# Varying a minibinder against RimM

Our target is ribosome maturation factor RimM from Bacillota.

Target sequence: MLQQYLEAGRIVGTHGVKGELRIEPWCDSAEFLSQFRTLYWDPNGTSAVKVLSGRVHKRLLLATLEGVTSATQGDTLRGRVLYLSRADVRLPKGTWFVQDLLGLTVLDVDTGKEYGKLTDILKTGANDVYQVTSPEGKTYLVPSIPQVVLERDPEGGVVKIRPIKGIFDDED

Starting binder: SIPIDEQYKQLKKKMSKKDKEILKRIMKKFMKKYRKLKKEGKLNKKELEKLFREAIKEAEEKLPGYDQDEIFALIYFVVYKGLN

Predicted starting complex, target first:
Amino acid sequence: MLQQYLEAGRIVGTHGVKGELRIEPWCDSAEFLSQFRTLYWDPNGTSAVKVLSGRVHKRLLLATLEGVTSATQGDTLRGRVLYLSRADVRLPKGTWFVQDLLGLTVLDVDTGKEYGKLTDILKTGANDVYQVTSPEGKTYLVPSIPQVVLERDPEGGVVKIRPIKGIFDDED
Amino acid sequence: SIPIDEQYKQLKKKMSKKDKEILKRIMKKFMKKYRKLKKEGKLNKKELEKLFREAIKEAEEKLPGYDQDEIFALIYFVVYKGLN
Repeated sequence: MLQQYLEAGRIVGTHGVKGELRIEPWCDSAEFLSQFRTLYWDPNGTSAVKVLSGRVHKRLLLATLEGVTSATQGDTLRGRVLYLSRADVRLPKGTWFVQDLLGLTVLDVDTGKEYGKLTDILKTGANDVYQVTSPEGKTYLVPSIPQVVLERDPEGGVVKIRPIKGIFDDED
Repeated sequence: SIPIDEQYKQLKKKMSKKDKEILKRIMKKFMKKYRKLKKEGKLNKKELEKLFREAIKEAEEKLPGYDQDEIFALIYFVVYKGLN
């Protein structure tokens, strides 16, 4: 089942003297993380903190959190994990979290045949390519496009595909 | 988005002989690097991603009459045929 609060990142240091925090994202990117106005100190969402400002620097989020106003205070937070609420996520239509898709069972949409598990997602600079690993341990590359991947059901634990001929050949 | 099989067929019909030859060269380059990495036991996710990104970037540069979705379709199908 899907977790309602996801590990967003970890505080790795401070920046300046006013308590701006250097946050290493554990999600897609610092840009993705910068969209959240509320983060959480705990995995159950009981200790919320308001994000007052944020900016991306290289691969880190530099953020000011409500109640953290000095470098000394911020230094005490090194190593702390911040969480984001799944309810706050705004994904474009037809997109999914990589972490929600990894490990799902890949089924043929027409026959129900199990091809294997979705074990990796390759970032090509264009459409993603799904790596599907058969029970025998052989890997296959499946394009994550609407004509081939017809259903992504993280709640049901499956991804349904209509593969192009030859994707699941035993050789090569 | 447009069905990739239909998109690929339409693209092949409109591609010039020169464009098709460019695509074949990109595929040969991809496969040469792929086979070398596989033979040396160095093929992993990051290297495979790099090969795809390099092929897509080269195609974008050398096939300017095609948009990003068309480039992906051409590269995936050509690579797919070369792997299978």

Every structure and outcome here is a computational prediction, and none comes from an assay.

## 1. K45R and L48D

We begin in helix 3 with K45R and L48D, a pair predicted to be harmful. In the starting binder, Lys45 forms a salt bridge with target Asp120, and Leu48 rests on target Leu122. The variant cannot be placed reliably, perhaps because aspartate brings charge to a greasy contact. The start remains our parent, the design we build on.

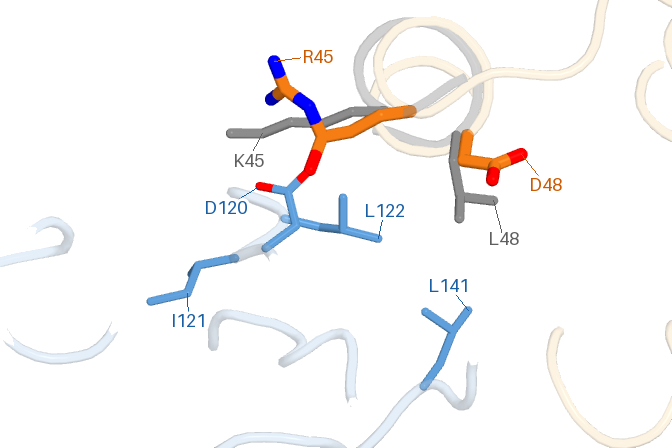
K45R and L48D, with old side chains gray, new ones orange, and target Asp120, Ile121, Leu122 and Leu141 blue. Here and below, any dashes link polar atoms that lie close in one sampled model; some don't hold up in repeat predictions, and the text doesn't count them.

## 2. I4F and L83I

With I4F in helix 1 and L83I in helix 4, we expect a stronger binder. Phe4 keeps target Ile145 and Ile164 and trades Gln147 for Pro143, while Ile83 settles against target Leu141, which leucine only grazed. Either could improve hydrophobic packing, and both carry forward.

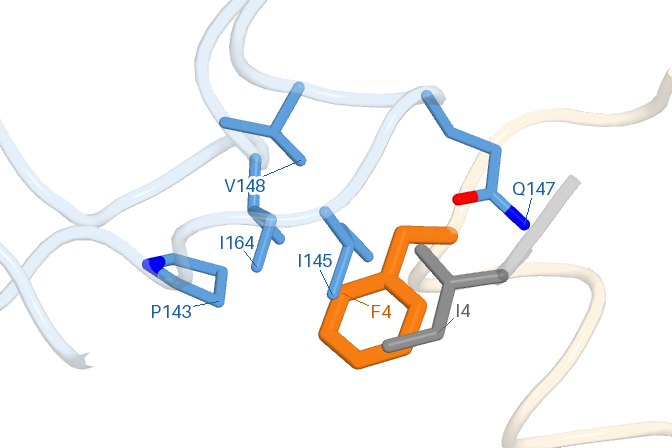
I4F beside target Pro143, Ile145, Gln147 and Ile164.

## 3. E49D and F77I

E49D in helix 3 and F77I in helix 4 are together predicted to be harmful. Asp49 preserves glutamate's contacts with target Leu122 and Lys123, including a backbone hydrogen bond, while position 77 lets go of target Ile164. We cannot separate their effects, and we keep the parent.

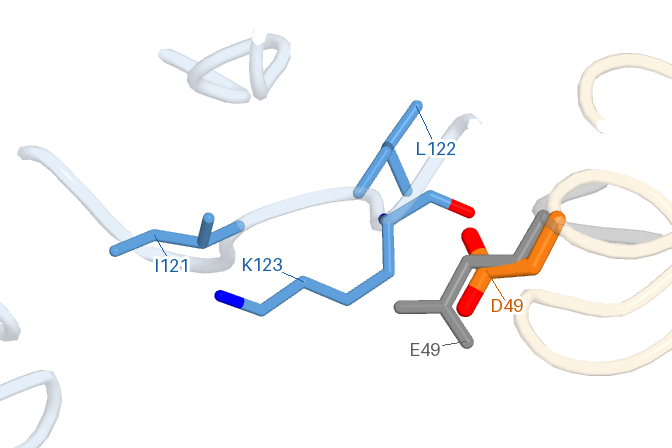
E49D beside target Ile121, Leu122 and Lys123.

## 4. E49Y and F77R

At the same positions, E49Y and F77R are predicted to be very harmful. The parent touches target Leu122, Lys123 and Ile164 here, but the variant has no dependable pose to compare. A bulky ring at 49 or a charge near Ile164 could be responsible.

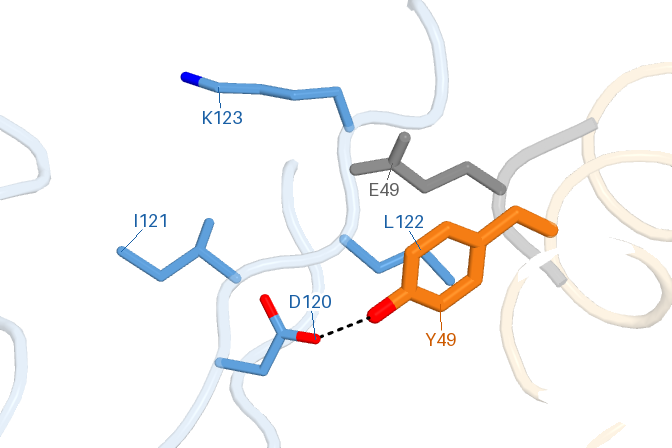
E49Y beside target residues Asp120 through Lys123.

## 5. R53Q and F77M

Now take R53Q in helix 3 with F77M, a combination predicted to be helpful. Like arginine, Gln53 hydrogen-bonds to the backbone of target Lys123 and touches Thr124. Met77 only brushes target Ile164, where phenylalanine made steady contact. These contacts don't explain the gain, but this becomes our parent.

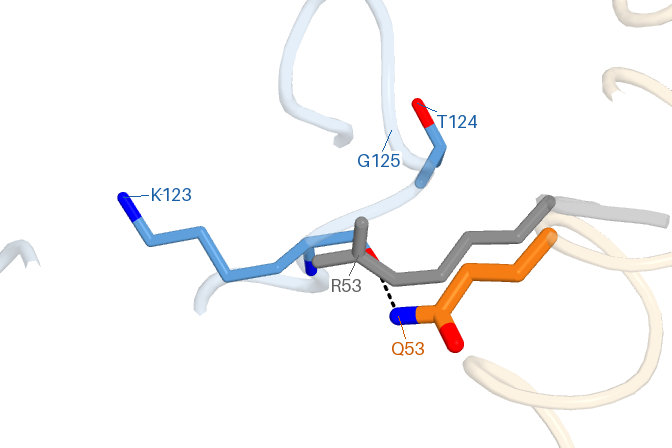
R53Q beside target Lys123, Thr124 and Gly125.

## 6. F52H

F52H, alone in helix 3, is expected to give a weaker binder. Phe52 lies against target Thr124 and Leu141, whereas histidine retains only Thr124. A smaller, more polar ring probably suits this largely nonpolar patch less well, so Phe52 stays.

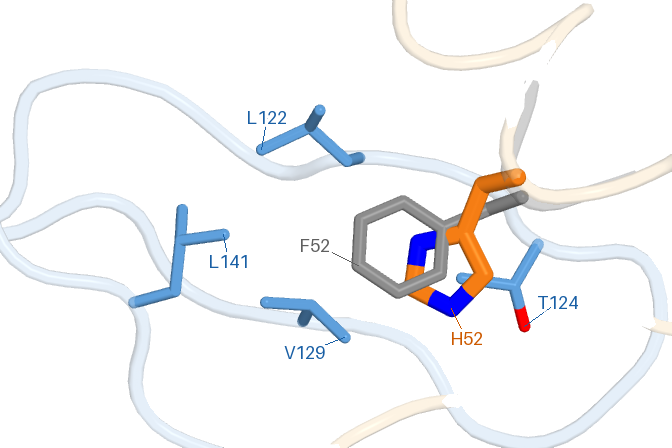
F52H among target Leu122, Thr124, Val129 and Leu141.

## 7. E49F

On its own, E49F is predicted to be very harmful. Glu49 hydrogen-bonds to the backbone of target Lys123, and with phenylalanine we get no trustworthy placement. Here we can blame position 49 itself, plausibly because a large ring cannot replace a carboxylate as a backbone partner.

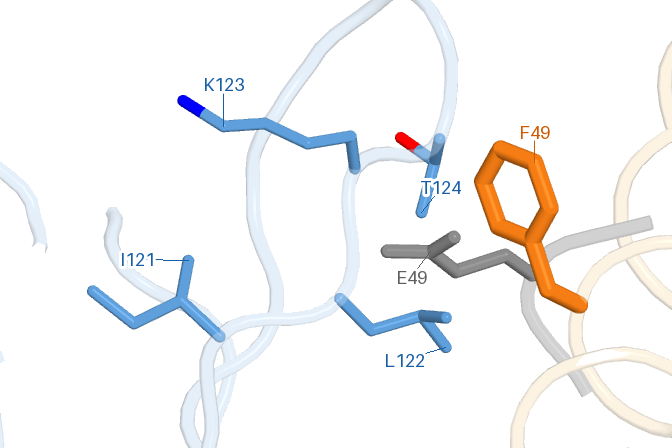
E49F beside target Leu122, Lys123 and Thr124.

## 8. F52L and F72L

What about F52L with F72L in helix 4? We expect a weaker binder. Leu52 loses target Leu141, and Leu72 holds target Ala126 and Asn127 but gives up Val129, Pro143 and Ile145. Leucine is still hydrophobic, which suggests that size and shape matter at one or both sites. Both rings stay.

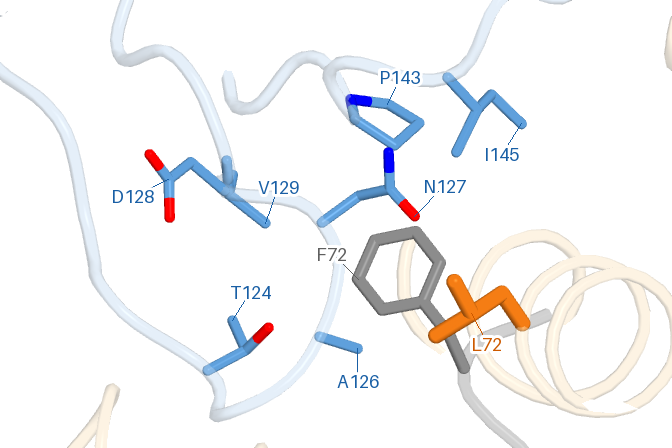
F72L among target Ala126, Asn127, Val129, Pro143 and Ile145.

## 9. L48F

The single change L48F is predicted to be helpful. Both side chains meet target Leu122 and Leu141, but the ring may cover these strand residues more fully. Elsewhere, binder Asp5 and Lys45 gain hydrogen bonds to the target backbone, while Gln68 loses one. We carry Phe48 forward.

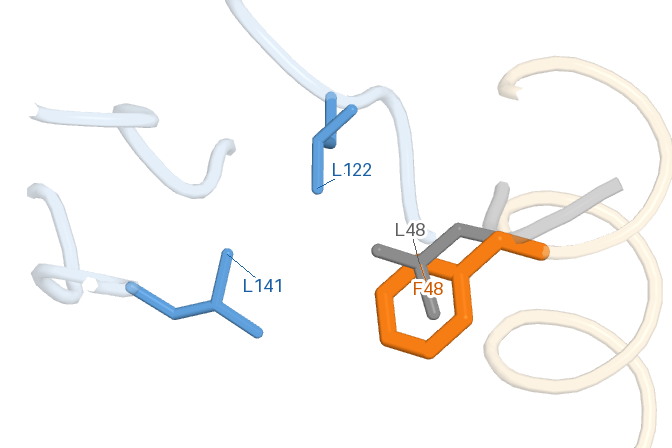
L48F beside target Leu122 and Leu141.

## 10. I2H and Y80I

Combining I2H in the N-terminal loop with Y80I in helix 4 is expected to make a stronger binder. Ile2 hardly reaches target Gln147, whereas His2 hydrogen-bonds to the backbones of Gln147 and Arg162 and lies against Val148 and Ile164. Ile80 exchanges tyrosine's bonds to the backbone of target Gly166 and Ile167 for packing against Leu141. Either change may drive the gain, and both enter the parent.

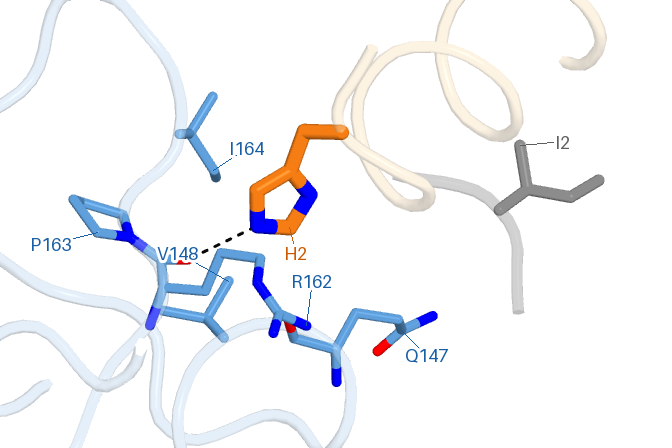
I2H, with the old binder laid onto the new pose, near target Gln147, Val148, Arg162 and Ile164.

## 11. F4E and Q68R

F4E, paired with Q68R in helix 4, is predicted to be harmful. Arg68 keeps glutamine's contacts with target Gly125 and Ala126. Glu4 leaves target Ile145 for Val148 while staying on Ile164, and binder His2 swaps its backbone bonds for one to target Pro163. Charge on this hydrophobic patch is the likelier problem. The parent stands.

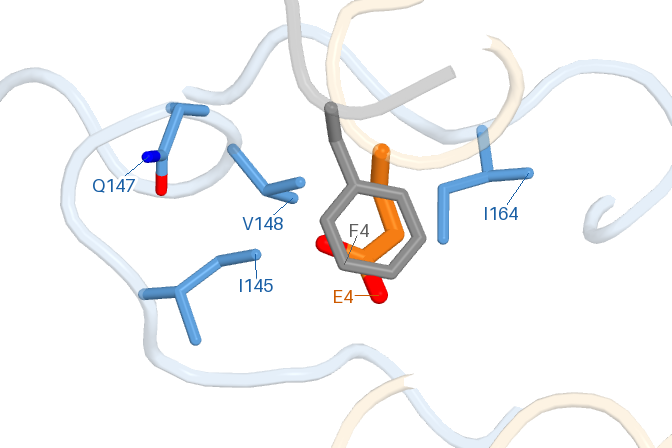
F4E beside target Ile145, Gln147, Val148 and Ile164.

## 12. H2L and K45Y

From H2L with K45Y, we expect a much weaker binder. Leu2, whose side chain cannot hydrogen-bond, holds none of histidine's contacts. Tyr45 still touches target Asp120 and Leu122 but loses the salt bridge and the bond to Ile121's backbone. This design alone cannot tell us which loss matters, and we keep neither change.

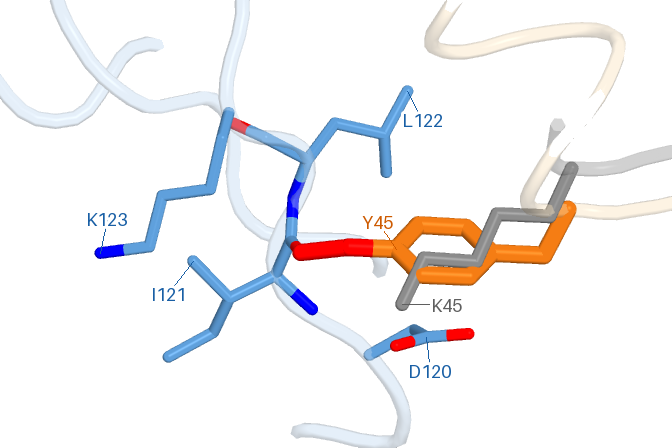
K45Y beside target Asp120, Ile121 and Leu122.

## 13. F72H and Y76L

In helix 4, F72H and Y76L are predicted to be very harmful. Phe72 spans target Ala126, Asn127, Val129, Pro143 and Ile145, while Tyr76 hydrogen-bonds to the backbone of target Leu141 and covers Pro143 and Ile164. Each replacement reaches only Ala126, so the pair appears to strip away the centre of the interface. We retain the parent.

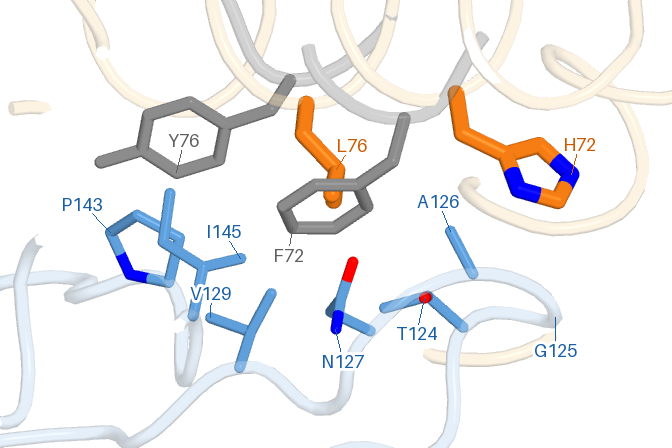
F72H and Y76L among target Ala126, Val129, Pro143 and Ile145.

## 14. K45L

K45L by itself is predicted to be harmless. Leucine gives up the salt bridge and backbone bond, yet stays against target Asp120 and Leu122 and adds Gln131. Lysine's charge therefore seems dispensable, which points suspicion toward H2L in design 12, though tyrosine's bulk could also matter. With no clear gain, Lys45 stays.

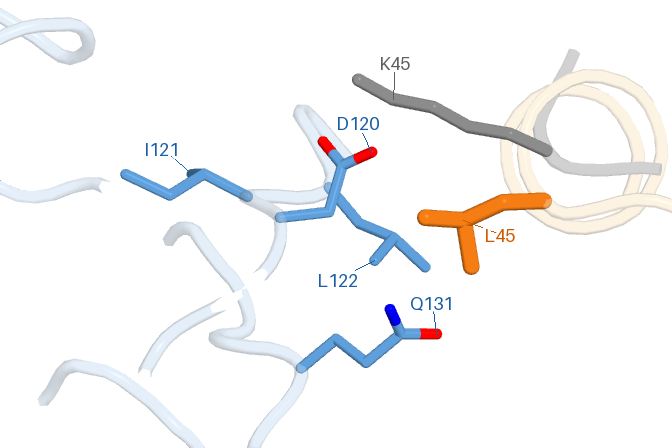
K45L beside target Asp120, Leu122 and Gln131.

## 15. F4L and E49F

A design with F4L and E49F is expected to be a far weaker binder. Leu4 keeps target Ile145 but loses Ile164. Phe49 adds target Thr124 and Val129 but lacks the bond to Lys123's backbone. The binder shifts, and its His2 loses its hydrogen bonds. Design 7 suggests that E49F could be enough to explain the drop, and the parent stays.

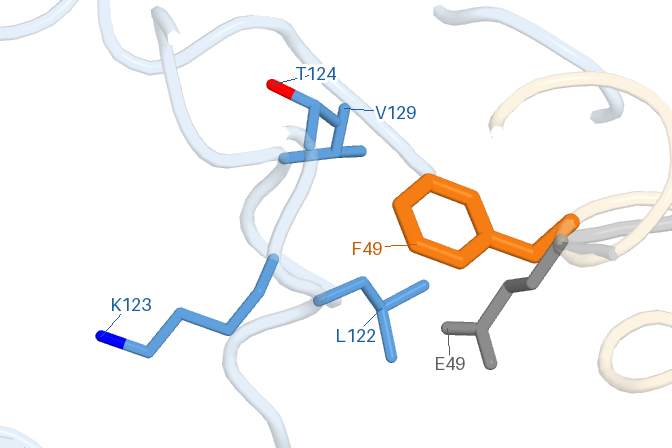
E49F, with the old binder laid onto the new pose, near target Leu122, Lys123, Thr124 and Val129.

## 16. D5E and F48L

Together, D5E in helix 1 and F48L are predicted to be harmless. Glu5 reaches target Ile164 and the backbone of Lys165, residues aspartate only skims, while Leu48 keeps the ring's partners, target Leu122 and Leu141. Given design 9, a gain at 5 may offset a loss at 48. The parent is unchanged.

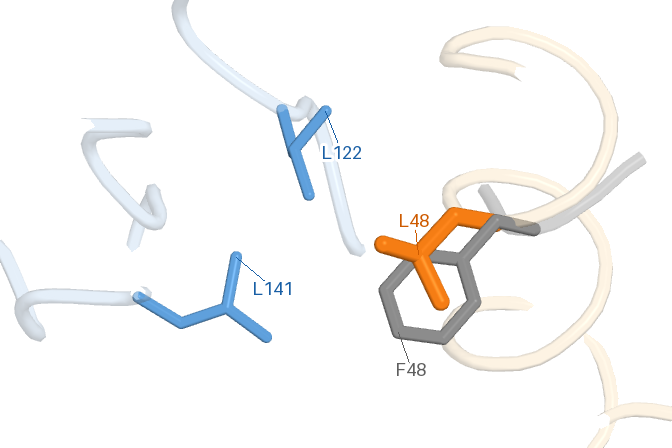
F48L beside target Leu122 and Leu141.

## What RimM wants from a binder

Our best is design 10, expected to be a far stronger binder than the start. It carries I2H, I4F, L48F, R53Q, F77M, Y80I and L83I.

Final sequence: SHPFDEQYKQLKKKMSKKDKEILKRIMKKFMKKYRKLKKEGKLNKKEFEKLFQEAIKEAEEKLPGYDQDEIFALIYMVVIKGIN

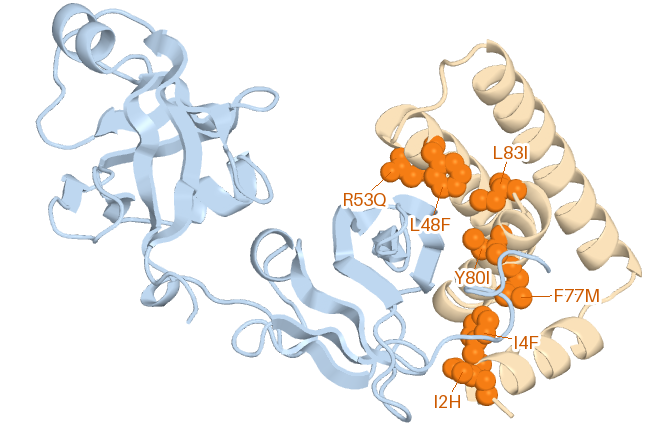
The final complex, with the target pale blue, the binder pale orange, and side chains that differ from the start as orange spheres.

The predictions favor aromatic side chains over RimM's hydrophobic surface. Binder Phe48 covers target Leu122 and Leu141, and Phe52 meets target Thr124 and Val129. Binder Phe4, Phe72 and Tyr76 share the target patch of Pro143, Ile145 and Ile164, although our evidence for those three comes from paired changes.

Around that core, they favor polar residues that hydrogen-bond to the target's backbone: Glu49 and Gln53 with target Lys123, and His2 with target Gln147 and Arg162. Binder position 45 accepts lysine or leucine, and isoleucine is accommodated at 80.

They disfavor an aromatic ring at 49 and histidine at 52. Less certainly, they also argue against acidic residues at 4 or 48, leucine at 2, and smaller side chains at 72 and 76.